The target was the iron-sulfur cluster assembly protein CyaY from Psychromonas ingrahamii.

Target sequence: MNDSEFIQLADQLYQKIEEKIEESGADVDYDQNGSLLTLEFENHTKLIINRQQPLHQVWLATLENGHHYDYNNGKWIDDRSGDEFLTFLSAAIFKQSKETVDFTE

Starting nanobody, numbered sequentially along the chain: QVQLQESGGGLVQAGGSLRLSCTTSGRDLRFYIISWFRQAPGEEREFVGAIFWNDDRAYYADSVKGRFTISRDNAKNTFYLQMNSLKTEDTAVYYCAAAFLGIEIFNAEDYDYWGQGTQVTVSS

Modelled complex:
């Protein structure tokens, strides 16, 4: 995977996250600034998503930990746990906000 | 504000070892990346390695991989650069730097906070 392909895949991921948040009607504010996508909740806690182009990774920071995802066979996969990014993100949003955002198709 | 102070630089013979320290203060570094850069005379700052705020995961430049190790001591608010098998080309001023997540970790221009630097000189 080259850098251009990585950026395209990461941008598609960000767009899907934003679209699903809007479709859900959840009270989740999002803000994208370059490589950074920040989700903010009514209780003022955040989830922080960013991309690391030289590593070809997407990173997620929760209140507890950082997670690093590689693109593998159409999915973003945690390089330590093996968890799928969107599944984990849905759970993290619920844990921090009690809002439900379903990223499945 | 984040304040960074490097120490531990000095003169060492090639093949030797040296440990640098970066003491941090000012604010909670949650969501921050702490990195080491170095700069030889007449050159731009070169990425050495980076460590994350929440674990011991670190990334290294190819030129130092296997020889340098970054670690931290949260009780002392200190990050370390252990340099082994030193070479004359490792001679430089070494800086620690910090930035909030959402930056390119290899790009010095993206870092907001810098220490004053500590000189490492490797003699043959």
């Amino acid at each position: 995977m080259n850098d251009s392909e990585f950026i395209q895949l990461a941008d598609q991921l960000y767009q899907k996250i934003e679209e699903k948040i809007e479709e859900s009607g959840a009270d989740v504010d999002y803000d994208q600034n370059g490589s950074l996508l920040t989700l903010e909740f009514e209780n003022h806690t955040k989830l922080i998503i960013n991309r690391q182009q030289p590593l070809h990774q997407v990173w997620l920071a929760t209140l507890e930990n950082g997670h690093h995802y590689d693109y593998n066979n159409g999915k973003w996969i945690d390089d330590r746990s093996g968890d799928e990014f969107l599944t984990f993100l849905s759970a993290a949003i619920f844990k921090q906000s009690k809002e439900t955002v379903d990223f499945t198709e | 504000q984040v304040q960074l102070q490097e120490s531990g630089g000095g003169l060492v013979q090639a093949g030797g070892s040296l440990r640098l320290s970066c003491t941090t203060s000012g604010r909670d570094l949650r969501f921050y990346i702490i990195s080491w850069f170095r700069q030889a005379p007449g050159e731009e700052r070169e990425f050495v390695g980076a460590i994350f705020w929440n674990d011991d995961r670190a990334y290294y430049a190819d030129s130092v991989k296997g020889r340098f190790t970054i670690s931290r001591d949260n009780a002392k608010n200190t990050f370390y650069l252990q340099m082994n098998s030193l070479k004359t080309e490792d001679t430089a001023v070494y800086y620690c730097a910090a930035a909030f997540l959402g930056i390119e970790i290899f790009n010095a221009e993206d870092y907001d906070y810098w220490g004053q630097g500590t000189q490492v000189t490797v003699s043959s």

All structures and binding effects described here were predicted by computation; none was measured.

## Trial 1: CDR1 and CDR3

The substitutions I33F in CDR1 and G102S and F106W in CDR3 gave a predicted loss against the starting nanobody, which remained the baseline, or best design so far. Each added bulk, but neither design could be placed reliably on CyaY, so no contact explained the loss.

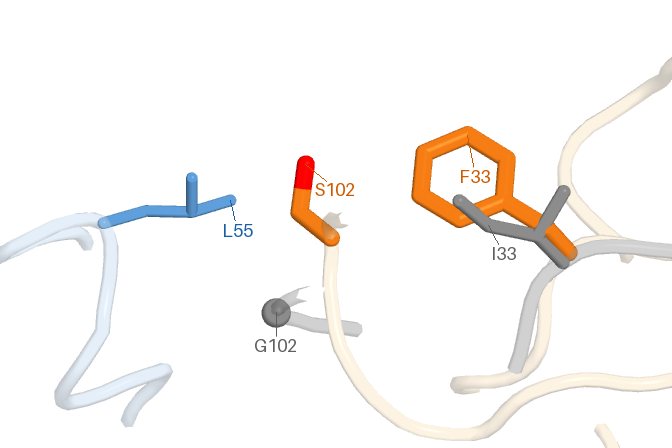
G102S and I33F near target L55, with the old binder overlaid on the new pose, old side chains in gray, new ones in orange and target residues in blue. These views use one predicted model apiece and draw its polar contacts as dashes; only those that persist from model to model count as bonds in the text.

## Trial 2: Positions 30 and 31

With R30M and F31V in CDR1, predicted binding was weaker. The pair removed a positive charge and an aromatic ring, but the binding mode was still too uncertain to show which mattered. Both were dropped.

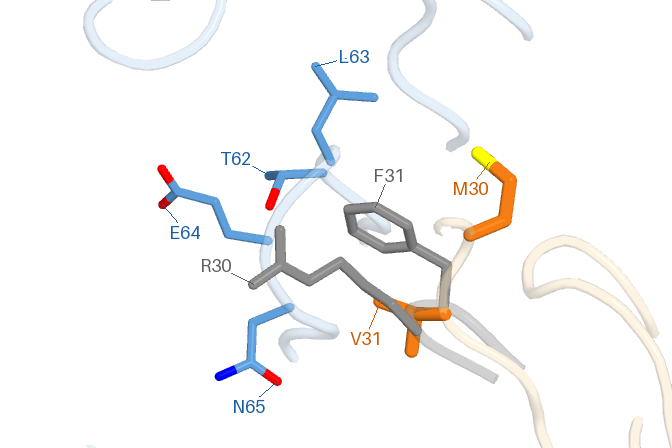
F31V and R30M near target T62, L63, E64 and N65, with the old binder overlaid on the new pose.

## Trial 3: Position 52

F52M in CDR2 left predicted affinity about the same and was not kept. Exchanging a rigid ring for a flexible hydrophobic chain did not settle the nanobody's placement.

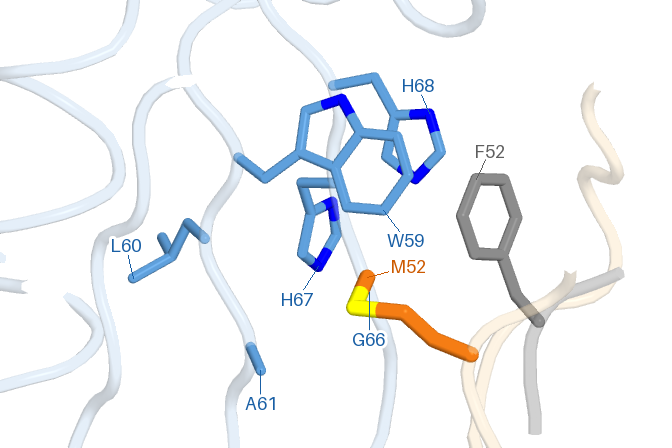
F52M near target W59, A61, G66 and H68.

## Trial 4: Position 53

W53Y in CDR2 made no appreciable difference to predicted binding. The position stayed aromatic, with a smaller ring system, and the interface remained undefined. The baseline kept W53.

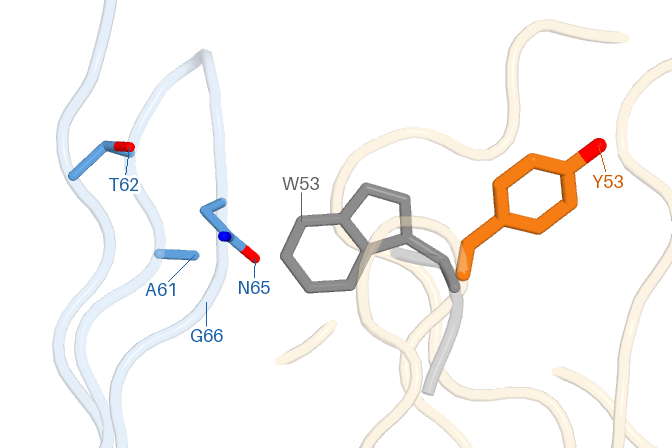
W53Y near target A61, T62, N65 and G66.

## Trial 5: Position 52

F52Y in CDR2 was predicted to diminish binding and was discarded. It added only a hydroxyl group, which can be costly to bury without a partner, but there was no dependable structure against which to check that idea.

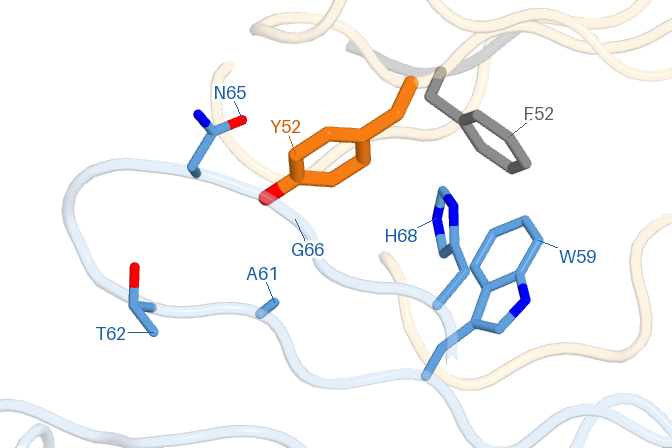
F52Y near target W59, A61, N65 and H68.

## Trial 6: All three loops

Predicted affinity fell with R30F in CDR1, R57N in CDR2 and F100L in CDR3. Together they removed two positive charges, added a ring to one loop and took one from another. The orientation on CyaY stayed uncertain, leaving the cause unknown, and the baseline stood.

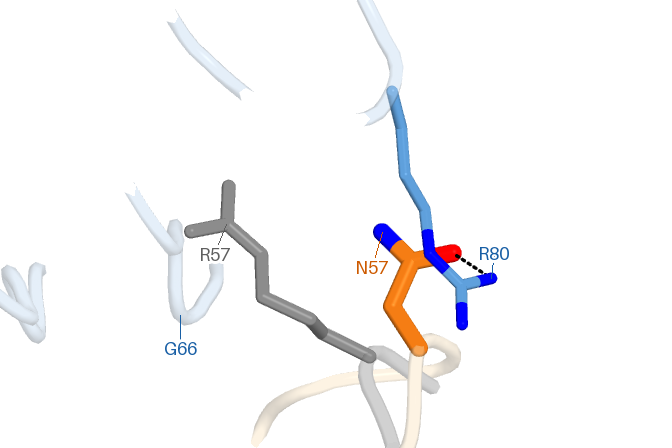
R57N near target G66 and R80, with the old binder overlaid on the new pose.

## Trial 7: Positions 56 and 104

D56E in CDR2 and E104D in CDR3 produced a predicted gain and entered the baseline. For the first time, the nanobody had a well-defined placement: its D104 rested against target P54, and its E56 grazed target R80. Both substitutions preserved charge, suggesting that side-chain length mattered, though neither could be credited alone.

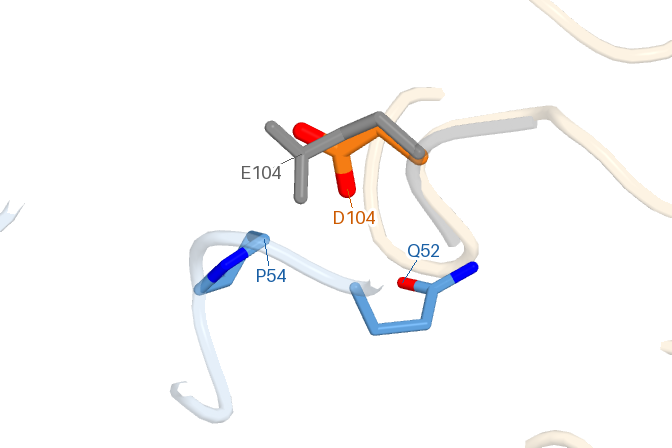
E104D near target Q52 and P54.

## Trial 8: Positions 30 and 108

R30S in CDR1 and A108P in CDR3 made predicted binding slightly weaker and were not kept. Binder R30 had brushed target L63, whereas serine made no lasting contact, nor did either residue at 108. Binder F31, W53 and N54 picked up contacts with L63, but binder L101 left target N50 and binder D104 left target P54. The CDR3 losses may have narrowly outweighed the additions.

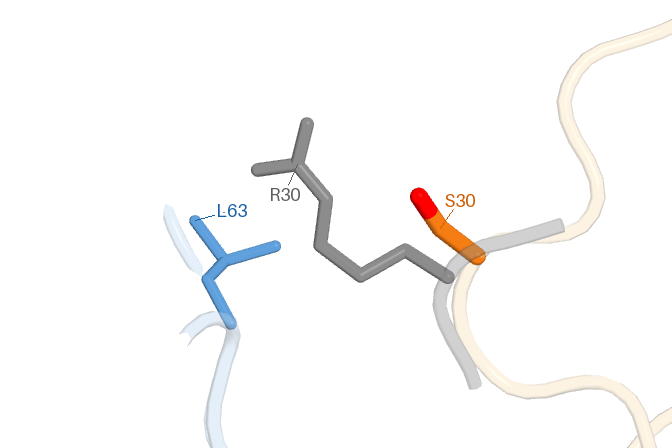
R30S near target L63.

## Trial 9: CDR2 and CDR3

F52M and N54I in CDR2, with L101P in CDR3, left predicted binding essentially unchanged, so the baseline stood. Binder M52 kept target W59 and A61 but lost G66. Isoleucine at 54 gave up hydrogen bonds to the backbone of target T62 and G66 and lay against A61, E64 and N65. Proline at 101 kept target I48 and N50 but lost W59. New contacts, including binder F31 against target K46, perhaps offset the losses.

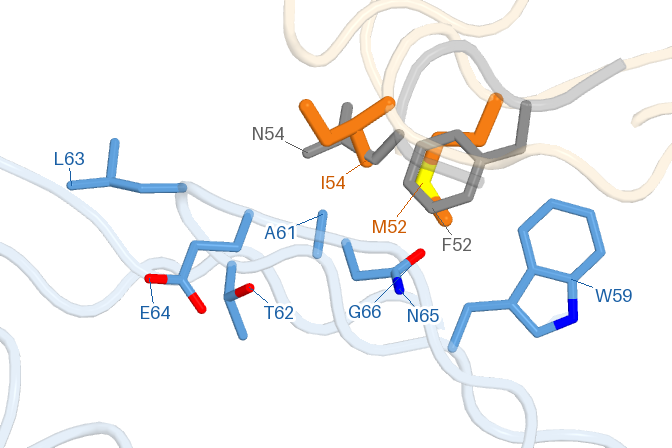
N54I and F52M near target W59, A61, E64, N65 and G66.

## Trial 10: Position 52

F52T in CDR2 was predicted to boost binding and was carried forward. Phenylalanine had covered target W59, A61 and G66, while threonine touched only W59. Binder N54 also lost its packing with target N65, and binder L101 and G102 lost contact with target N50. These losses did not explain the gain, although a compact side chain may have fitted this baseline with less strain.

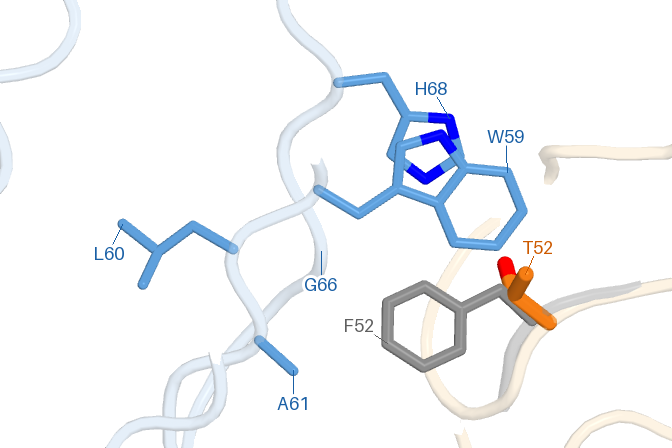
F52T near target W59, A61 and G66.

## Trial 11: Position 56

Predicted affinity rose slightly with E56D, which returned the original CDR2 aspartate to the baseline. Glutamate had only skimmed target R80, and the shorter aspartate had no persistent partner, so the contacts offered no clear reason. The longer side chain from trial 7 was evidently dispensable here.

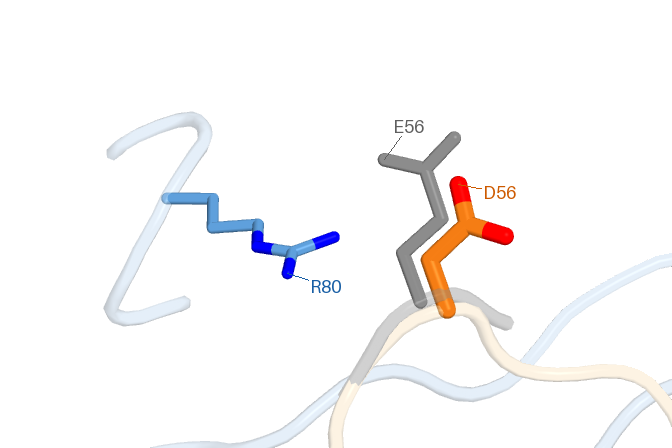
E56D near target R80.

## Trial 12: Position 52

T52M in CDR2 brought a slight predicted loss, and threonine stayed. Both side chains leaned on target W59. Contacts appeared nearby, including a salt bridge from binder D56 to target R80, but binder L101 came off W59. Losing that hydrophobic contact may have cost a little more than the new ones returned.

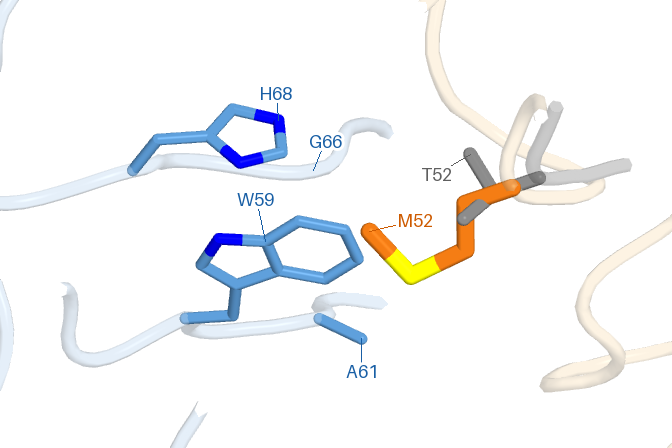
T52M near target W59, A61, G66 and H68.

## Trial 13: Positions 52, 54 and 59

With T52M, N54V and Y59I together in CDR2, predicted binding was stronger, and all three joined the baseline. Binder M52 reached target G66 as well as W59. Where binder N54 had made only glancing contacts, valine settled against target A61 and N65. Binder I59 retained tyrosine's packing against target L55, W59 and H68, without its hydrogen bond to H68. Elsewhere, binder F31 met target K46, binder I33 met target W59, and binder D56 paired with target R80.

Aliphatic side chains plausibly suited this partly hydrophobic surface. Since T52M alone had been slightly unfavorable, the gain appeared to need one or both of its companions.

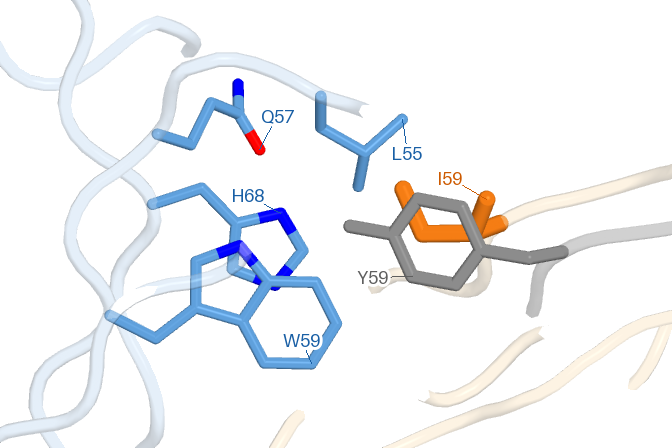
Y59I near target L55, Q57, W59 and H68.

## Trial 14: All three loops

F31V in CDR1, D55W in CDR2 and F100M in CDR3 caused a large predicted loss and were rejected. In the baseline, binder F31 lay across target K46, I48 and A61, binder F100 covered target L36 and I48, and binder D55 touched target G66 and hydrogen-bonded to H68. Afterward, no reliable binding mode remained. Removing the rings around I48, crowding G66 with tryptophan, or both could have been responsible.

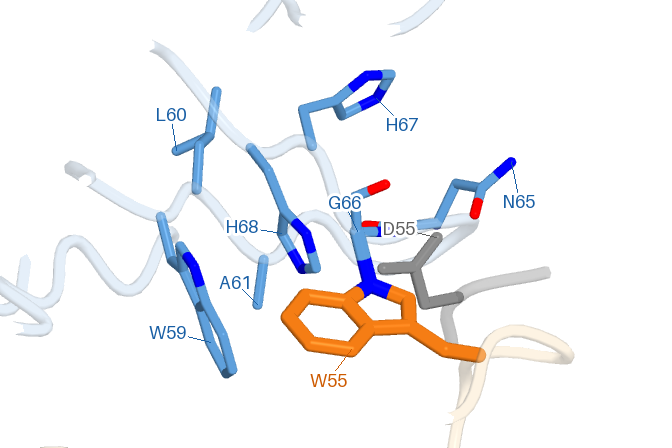
D55W near target W59, N65, G66 and H68.

## Trial 15: CDR1 and CDR2

Predicted affinity fell sharply with R30H and I33P in CDR1 and V54F in CDR2, so the baseline was retained. Binder R30 had rested on target L63, binder I33 on target W59, and binder V54 on target A61 and N65. The variant could no longer be positioned with confidence. Proline might have distorted CDR1, or phenylalanine overfilled valine's space, but the three effects could not be separated.

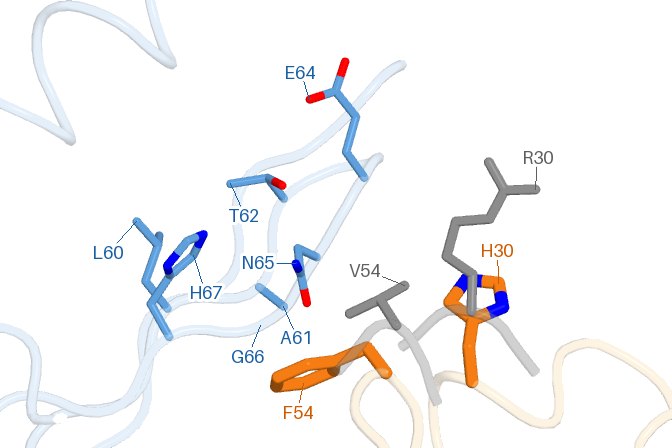
V54F and R30H near target A61, T62, E64 and N65.

## Trial 16: CDR2 and CDR3

R57N in CDR2, with F100E and I105Q in CDR3, was predicted to diminish binding, and none was kept. Asparagine at 57 replaced a salt bridge to target D79 with a hydrogen bond. Glutamate at 100 abandoned target L36 and I48, consistent with the cost of burying a charge against hydrocarbon. Glutamine at 105 hydrogen-bonded to target Q52 but lost isoleucine's packing on Q52 and W59. The new polar contacts apparently could not make up for the lost packing and charge pairing.

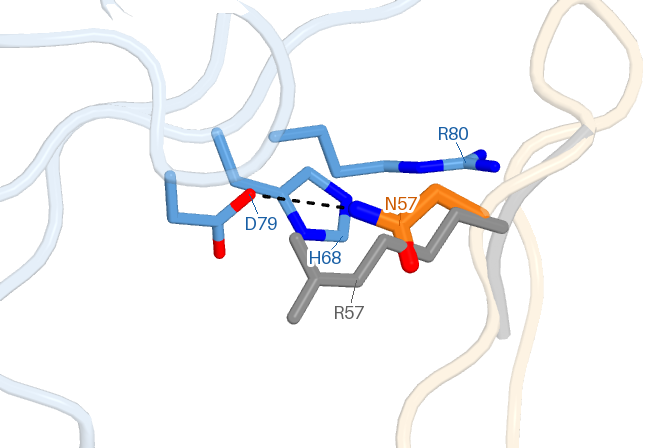
R57N near target H68, D79 and R80.

## Trial 17: All three loops

D28T in CDR1, D55S in CDR2 and F106Y in CDR3 yielded a slight predicted gain and were adopted. Neither residue at 28 engaged CyaY consistently. Binder S55 stayed on target G66 without aspartate's hydrogen bond to H68, binder Y106 covered target P54 and L55 as phenylalanine had, and binder I33 left target W59. The contacts did not account for the gain; removing two negative charges may have helped against an acidic target.

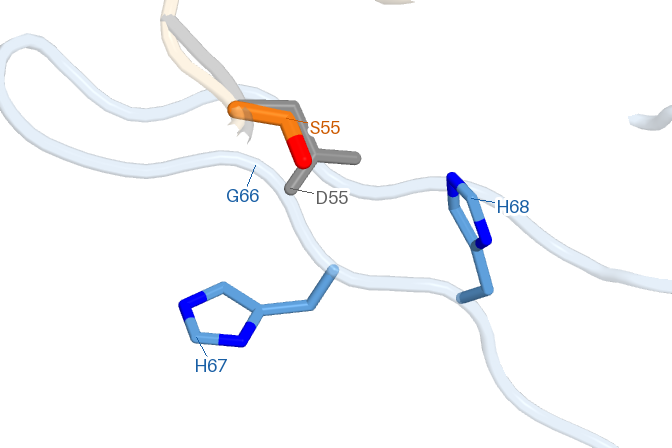
D55S near target G66, H67 and H68.

## Trial 18: Positions 55 and 106

With S55D in CDR2 and Y106I in CDR3, predicted binding was far weaker, and the baseline stood. Binder D55 regained the hydrogen bond to target H68 and added a salt bridge to R80. Binder I106 held target P54 but lost L55, which binder I105 now touched, and binder R30 lost its packing on target L63. Because aspartate at 55 had been tolerated earlier, the missing ring at 106 was the likelier cause, though it was never tested alone.

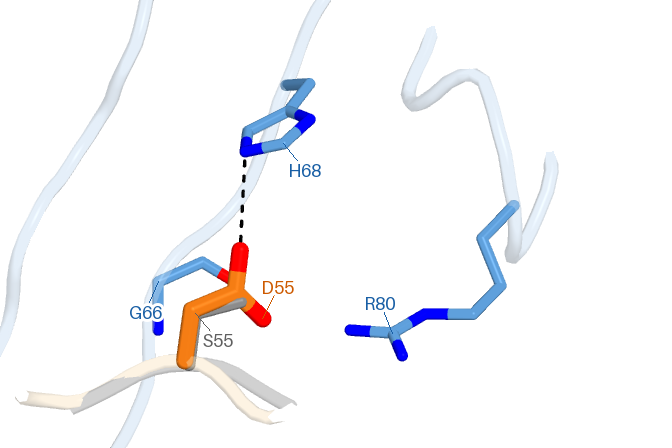
S55D near target G66, H68 and R80.

## What the predictions favored

The best design came from trial 17, with a confidently modelled interface and far stronger predicted binding than the start. It carried D28T, F52M, N54V, D55S, Y59I, E104D and F106Y.

Final sequence: QVQLQESGGGLVQAGGSLRLSCTTSGRTLRFYIISWFRQAPGEEREFVGAIMWVSDRAIYADSVKGRFTISRDNAKNTFYLQMNSLKTEDTAVYYCAAAFLGIDIYNAEDYDYWGQGTQVTVSS

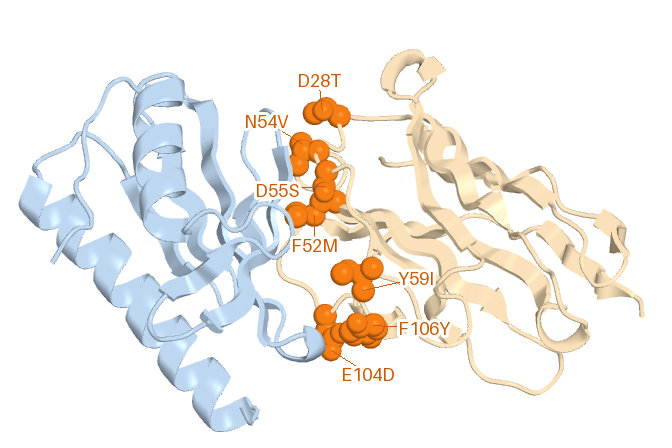
The whole final complex, with the target pale blue, the binder pale orange and side chains that differ from the start as orange spheres.

The predictions favored aromatic side chains at binder positions 31 and 100, around target I48 on the strands, and at 106, against the target's helical P54 and L55. They also favored aliphatic packing: binder M52, I59 and I105 around target W59, binder L101 on target I48, and binder V54 on target A61 and N65. Position 52 depended on context, as threonine did better than phenylalanine and slightly better than methionine in single substitutions.

Polar contacts completed the modelled interface. Binder D56 and R57 formed salt bridges with target R80 and D79, respectively, and the small binder S55 sat on target G66. Binder R30 hydrogen-bonded to the backbone of target L63, and the CDR3 backbone to target S35 and Q52.

The predictions disfavored removing the rings at binder positions 31, 100 or 106, making 100 or 105 polar, neutralizing 57, putting large aromatics at 54 or 55, and placing proline at 33. Each of those warnings came from combined substitutions and was therefore tentative for any single position. Extra hydrogen bonds and salt bridges did not by themselves ensure a predicted gain when hydrophobic packing was lost.